Biochemist: The target is a DUF503 domain-containing protein from Desulfonauticus: MLIGVLKIKFKLHAVFSLKEKRKIAQSLKQKIKNKYNIAIAEVNHQDSLDFLEFGIVTISNKMNQIESILKKVQNYIEAMSSEEIIEIHTDFFGY

The starting nanobody, numbered sequentially, is: QVQLVESGGGLVQAGGTLKLSCAASGSISSAKVLAWYRQAPGKQRELVASIYDDGDTDYADSVKGRFTISKDNAENTLYLRMNSLKPEDTAVYYCKASFRRGTRSESYWGQGTQVTVSS

Predicted structure:
Amino acid sequence: MLIGVLKIKFKLHAVFSLKEKRKIAQSLKQKIKNKYNIAIAEVNHQDSLDFLEFGIVTISNKMNQIESILKKVQNYIEAMSSEEIIEIHTDFFGY
Amino acid sequence: QVQLVESGGGLVQAGGTLKLSCAASGSISSAKVLAWYRQAPGKQRELVASIYDDGDTDYADSVKGRFTISKDNAENTLYLRMNSLKPEDTAVYYCKASFRRGTRSESYWGQGTQVTVSS
Repeated sequence: MLIGVLKIKFKLHAVFSLKEKRKIAQSLKQKIKNKYNIAIAEVNHQDSLDFLEFGIVTISNKMNQIESILKKVQNYIEAMSSEEIIEIHTDFFGY
Repeated sequence: QVQLVESGGGLVQAGGTLKLSCAASGSISSAKVLAWYRQAPGKQRELVASIYDDGDTDYADSVKGRFTISKDNAENTLYLRMNSLKPEDTAVYYCKASFRRGTRSESYWGQGTQVTVSS
């Protein structure tokens, strides 16, 4: 079993409450989940008004499928997000 | 730094065709993603179409089969061909270019061009 991970960190420039941040985070998560078969969660900076960080995972028995899905998800996020992306990391491992 | 300028908007009757252009001041061949957005009065800006560095494209459901995104790297220009236009397509259309710089992404936006579709 192969696991693919995509971590994305955003810099938030005009967010003045955690309620406002949660709306942004929930909107982004819902759009990604609706388009791709992946698991997504906010994985860091929960109390920050300056940063938002998602972890995204997918599972397959084929490395090519994991690479394809994560590339498409990253491309979609880069196209549809109006928030600044400051870190993108991918990793793959066997389980 | 990249400057983006949209053109080709205007007034058109329903069922008509327009072709939008987005001229870049620098090379777009290295852009991670090029995209068109639109914003109708009183509505949020929405993603319309995108084209990626690997040639893949993506479209909003409301425009699939009617709109086509394309680019010309030699002319540093992004295009949106809009067929079978509807009054609901009335909006200011913006282009966006995003570039990968290390682990971060830099995005640039145009000023927009108005598209008005009359019945």

Structural biologist: Every structure and effect here comes from a model's assessment of the interface, computed rather than measured.

Biochemist: What does p.Lys96Arg do in the binder's CDR3?

Structural biologist: By the model, this mutant is more likely to bind, and it becomes the incumbent. Lysine hydrogen-bonds to the target backbone at Glu78 and Ser81, arginine at Glu78 and Ala79. Its broader guanidinium group may suit these carbonyls better, though contacts also shift elsewhere.

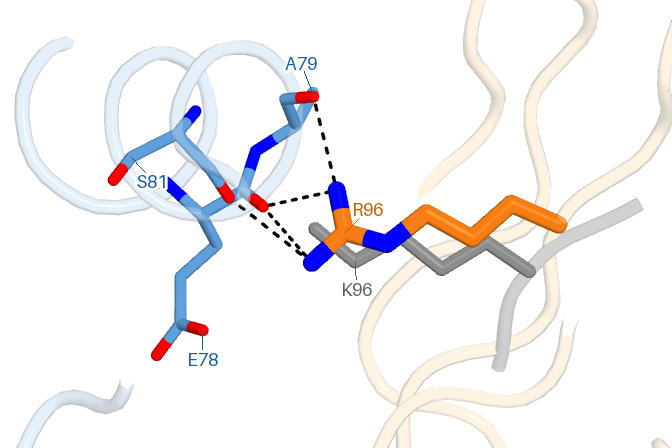
The p.Lys96Arg site, with the old side chain gray, the new one orange, and target Glu78, Ala79 and Ser81 blue. Dashes in these pictures mark polar contacts in a single prediction; the text counts only contacts that most of the models share.

Biochemist: And p.Lys32Asn, in CDR1?

Structural biologist: Predicted binding becomes far more likely, so this mutation is kept too. Lysine hydrogen-bonds to target Asn75 but sits near the positive Lys71, whereas asparagine only grazes Asn75. Relief of that repulsion probably helps, and binder Asp53 and Asp54 gain contacts with target Asn75 and Lys72, respectively.

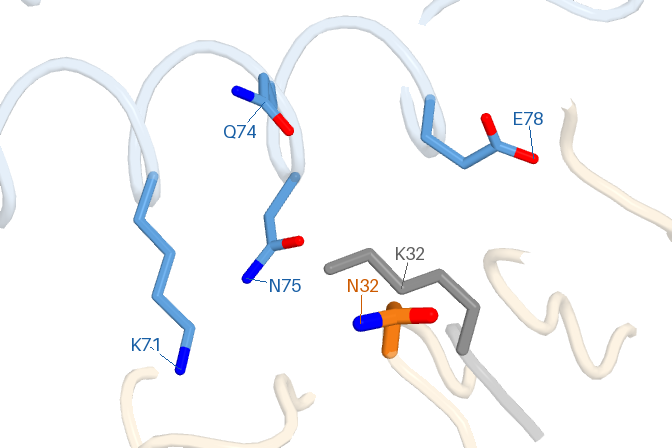
The p.Lys32Asn site beside target Lys71, Gln74, Asn75 and Glu78.

Biochemist: What about p.Arg96Ser?

Structural biologist: The model finds it far less likely to bind. In the incumbent, Arg96 forms a salt bridge with target Glu78 and hydrogen-bonds to the backbone of Glu78 and Ser81. Serine, short and uncharged, keeps none of this, so arginine stays.

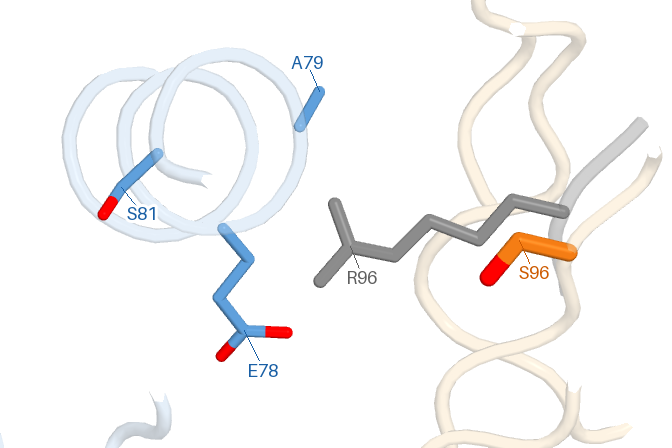
Target Glu78, Ala79 and Ser81 around p.Arg96Ser.

Biochemist: How does p.Asp53Gly fare in CDR2?

Structural biologist: It is less likely to bind, by the model. Aspartate pairs with target Lys71 and hydrogen-bonds to Asn75, and glycine does neither. Binder Asp54 and Asp56 also lose their salt bridges to Lys72, suggesting that Asp53 helps position the loop.

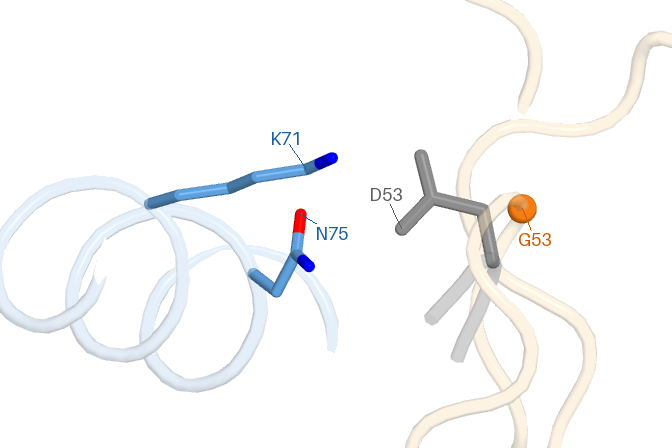
The p.Asp53Gly site with target Lys71 and Asn75.

Biochemist: And p.Thr103Ile, in CDR3?

Structural biologist: Predicted binding is about as likely as before, so threonine stays. Isoleucine adds packing against target His89, but both residues make the same main-chain hydrogen bond with Ile88, which may be what matters here.

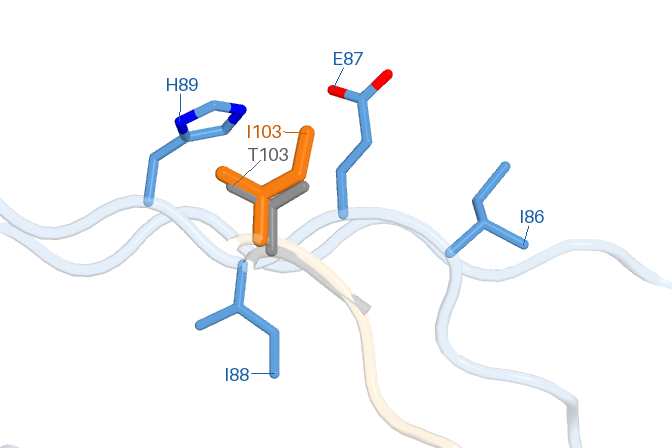
The p.Thr103Ile site alongside target Ile86, Glu87, Ile88 and His89.

Biochemist: What happens with p.Asp54Tyr in CDR2?

Structural biologist: The modelled likelihood of binding drops. Tyrosine lies against target Lys71, Lys72 and Asn75 but gives up aspartate's salt bridge to Lys72. This positive patch seems to prefer an opposite charge to extra bulk.

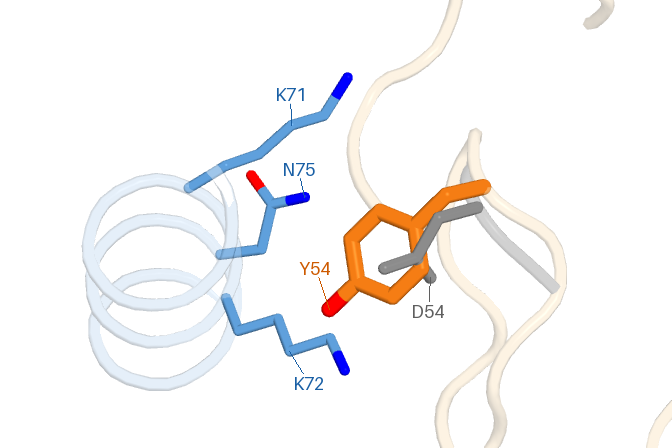
Target Lys71, Lys72 and Asn75 around p.Asp54Tyr.

Biochemist: What about p.Ser98Glu in CDR3?

Structural biologist: That mutant is predicted to be far less likely to bind. Serine nestles against target Glu78 and hydrogen-bonds to it. With glutamate, the model cannot place the binder reliably, plausibly because a longer, negative side chain would crowd and repel Glu78.

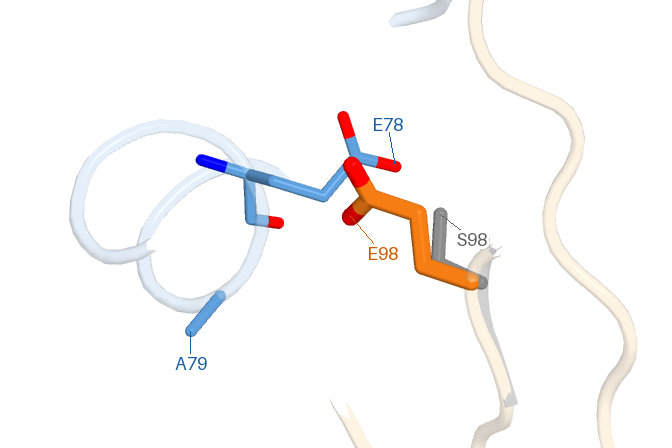
The p.Ser98Glu mutant laid onto the incumbent's pose, with target Glu78 and Ala79.

Biochemist: And p.Arg100Gln, in the same loop?

Structural biologist: The model rates it more likely to bind, making it the new incumbent. Arginine hydrogen-bonds to target Gln74 and Asn75 and rests against Gln74 and Ile88. Glutamine keeps just the Gln74 bond and Ile88 packing, so contacts don't explain the gain. Less positive charge near target Lys71 might.

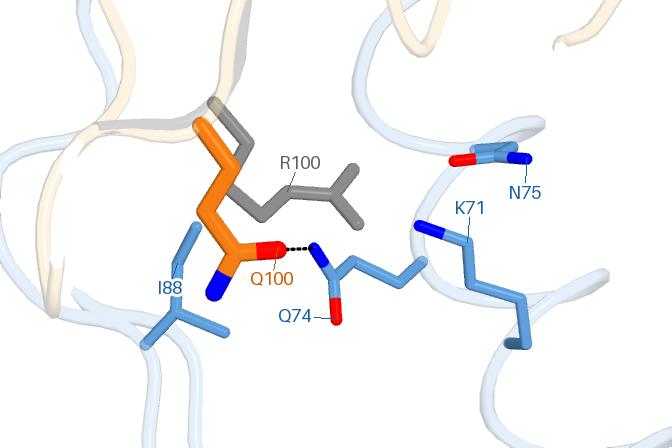
The p.Arg100Gln site with target Lys71, Gln74, Asn75 and Ile88.

Biochemist: What does p.Ser98Leu do?

Structural biologist: Binding is far less likely in the prediction. Serine's hydroxyl, which bonds to target Glu78, is gone, and no dependable arrangement emerges. Since leucine is neutral, charge alone cannot explain both replacements; the position probably needs a small hydrogen-bond donor.

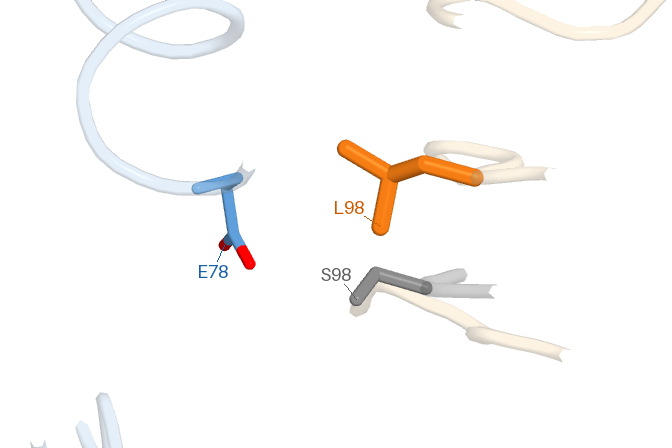
The p.Ser98Leu site beside target Glu78.

Biochemist: And next door, p.Phe99Tyr?

Structural biologist: The model sees essentially no change in the chance of binding, and the incumbent stands. Neither ring makes a lasting contact with the target.

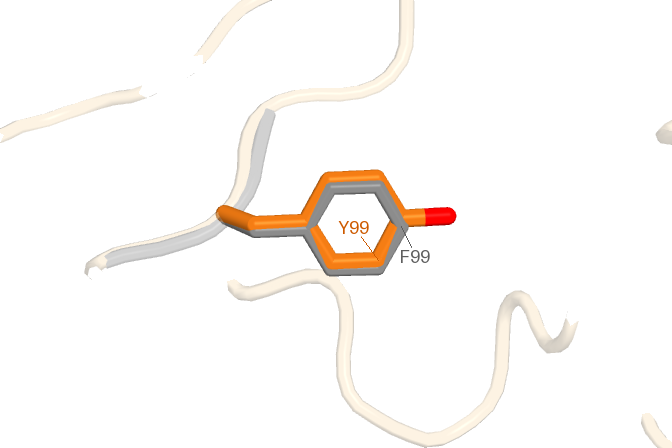
The p.Phe99Tyr site, with no target residue near enough to draw.

Biochemist: How about p.Ser107Asn, further along CDR3?

Structural biologist: It comes out less likely to bind in the model. Serine brushes target Glu78, while asparagine has no stable contact. Binder Ser98 also stops packing against Glu78, so the larger residue may disturb that neighbouring fit.

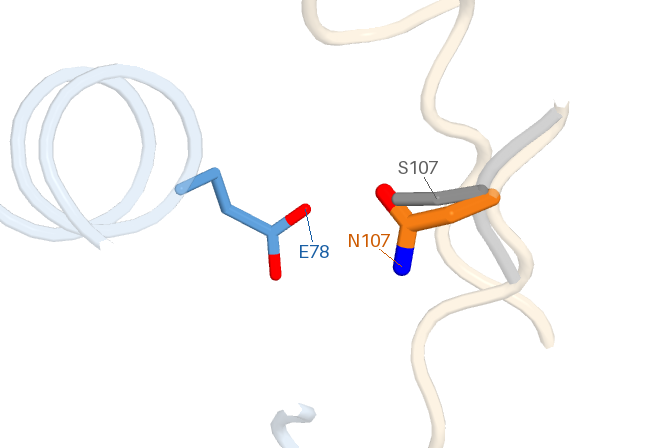
Target Glu78 near p.Ser107Asn.

Biochemist: Back in CDR1, what about p.Asn32Ser?

Structural biologist: The predicted chance of binding falls. Serine replaces light contacts with target Lys71 and Asn75 by a hydrogen bond to Glu78, while binder Gln100 loses its packing against Ile88. That loss may outweigh the new bond, but the cause is unclear.

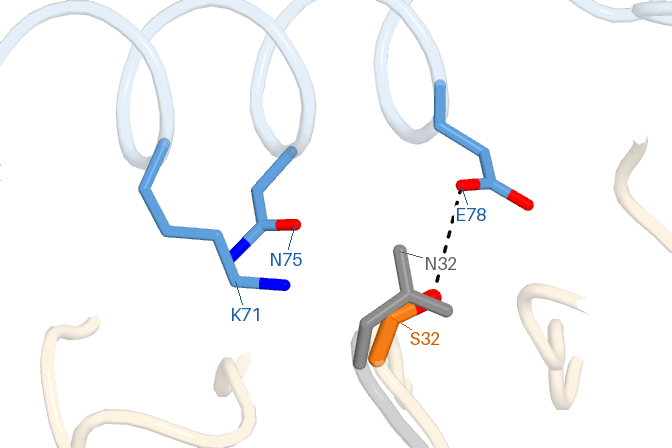
The p.Asn32Ser site with target Lys71, Asn75 and Glu78.

Biochemist: What comes of p.Thr103Phe?

Structural biologist: By the model, it is about as likely to bind as the incumbent, which stays. Both residues touch target His89 and make the backbone bond to Ile88. As with isoleucine, side-chain identity appears secondary.

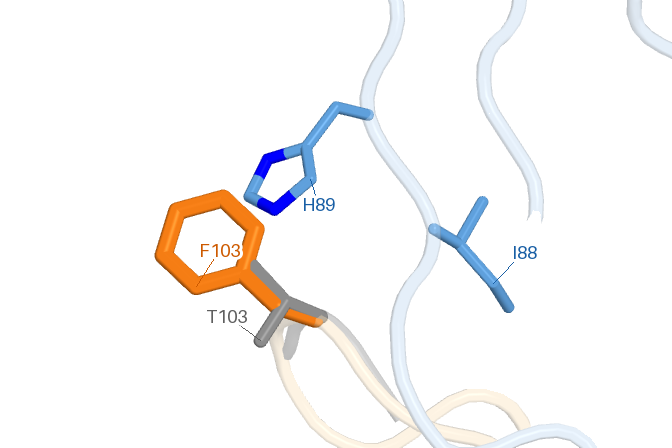
Target Ile88 and His89 beside p.Thr103Phe.

Biochemist: And p.Asp58Pro, in CDR2?

Structural biologist: This makes binding far less likely, according to the model. Aspartate forms a salt bridge with target Lys35 and leans on Tyr76. Proline loses both contacts and may also strain the binder's backbone.

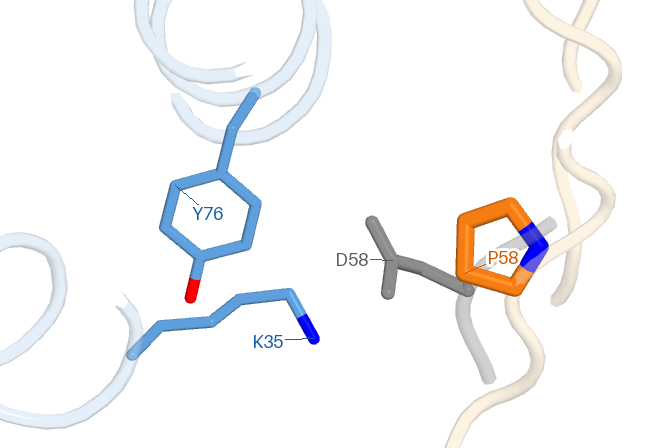
The p.Asp58Pro site with target Lys35 and Tyr76.

Biochemist: What about p.Val33Thr in CDR1?

Structural biologist: The model judges it less likely to bind. Valine fits against Asn75, Glu78 and Ala79 on the target helix, whereas threonine retains only Ala79. They are similar in size, so a nonpolar surface seems to matter.

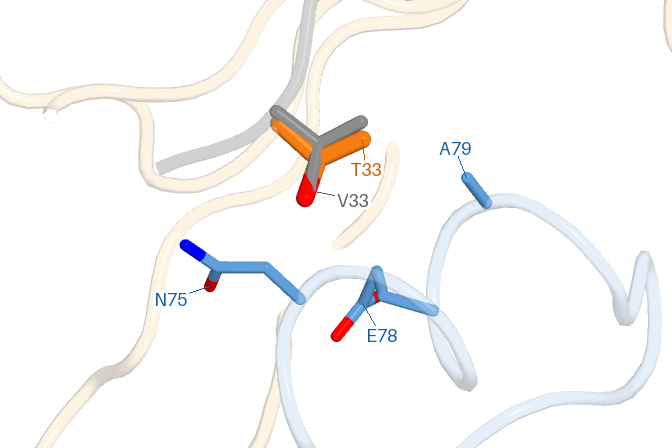
Target Asn75, Glu78 and Ala79 around p.Val33Thr.

Biochemist: How does p.Tyr52Ile do in CDR2?

Structural biologist: The computed likelihood of binding holds roughly level, and tyrosine is retained. Packing shifts from target Asn75 and Ala79 to Lys72 and Asn75. Changes elsewhere may cancel out: binder Leu47 gains contact with target Met80, for instance, while Asp53 loses its bridge to Lys71.

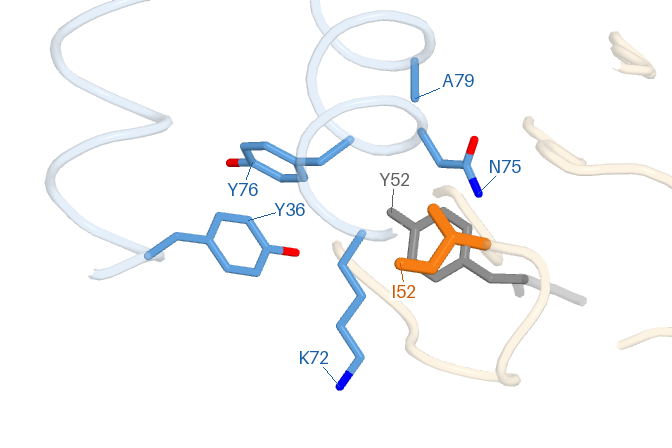
The p.Tyr52Ile site with target Tyr36, Lys72, Asn75, Tyr76 and Ala79.

Biochemist: And p.Tyr52Pro?

Structural biologist: That mutant is far less likely to bind, by the model. Proline keeps contact with target Asn75 but not Ala79, and binder Arg104 loses its salt bridge to Glu84. Isoleucine also gives up Ala79, without penalty, so proline's backbone constraint is a likelier cause.

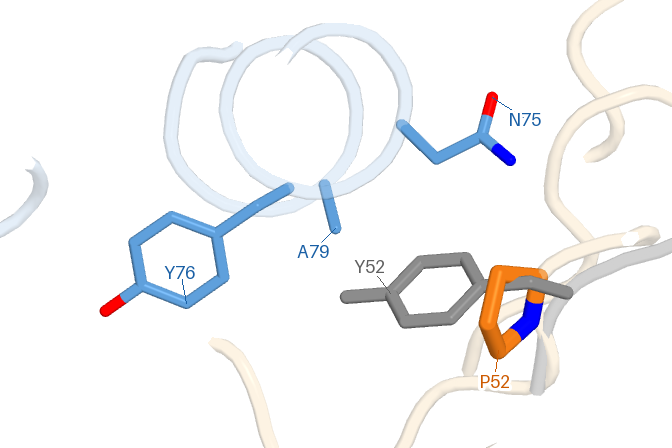
Target Asn75, Tyr76 and Ala79 around p.Tyr52Pro.

Biochemist: Which design comes out best?

Structural biologist: The incumbent carrying p.Lys32Asn, p.Lys96Arg and p.Arg100Gln, predicted to be far more likely to bind than the starting nanobody: QVQLVESGGGLVQAGGTLKLSCAASGSISSANVLAWYRQAPGKQRELVASIYDDGDTDYADSVKGRFTISKDNAENTLYLRMNSLKPEDTAVYYCRASFQRGTRSESYWGQGTQVTVSS

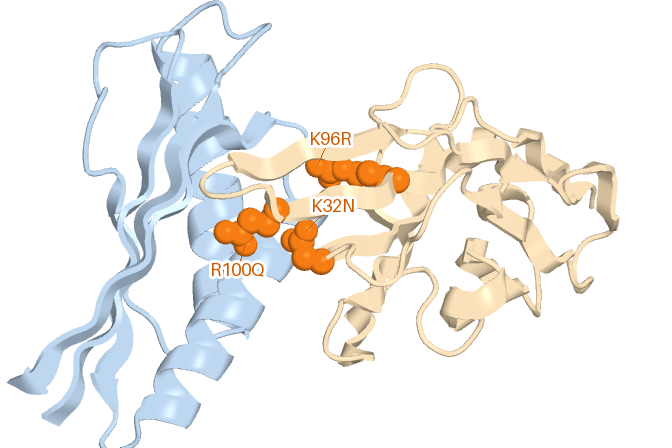
The whole final complex, with the target pale blue, the binder pale orange and side chains that differ from the start as orange spheres.

Biochemist: So what does this target want from a binder?

Structural biologist: The predictions favor acidic residues facing its lysines: binder Asp53 at Lys71, Asp54 and Asp56 at Lys72, and Asp58 at Lys35. Nearby, they prefer neutral amides to positive side chains at binder positions 32 and 100. Around target Glu78 and Ala79, they favor a long, positive Arg96, a small, hydrogen-bonding Ser98 and a nonpolar Val33. Binder Thr103 and Ser105 pair through their backbones with the target strand at Ile88 and Ile85.

There appears to be room for larger hydrophobic residues at binder position 103, tyrosine at 99 and isoleucine at 52. The predictions argue against proline at 52 or 58, larger residues at 98 or 107, serine at 32 or 96, and trading a salt bridge for bulk at 54.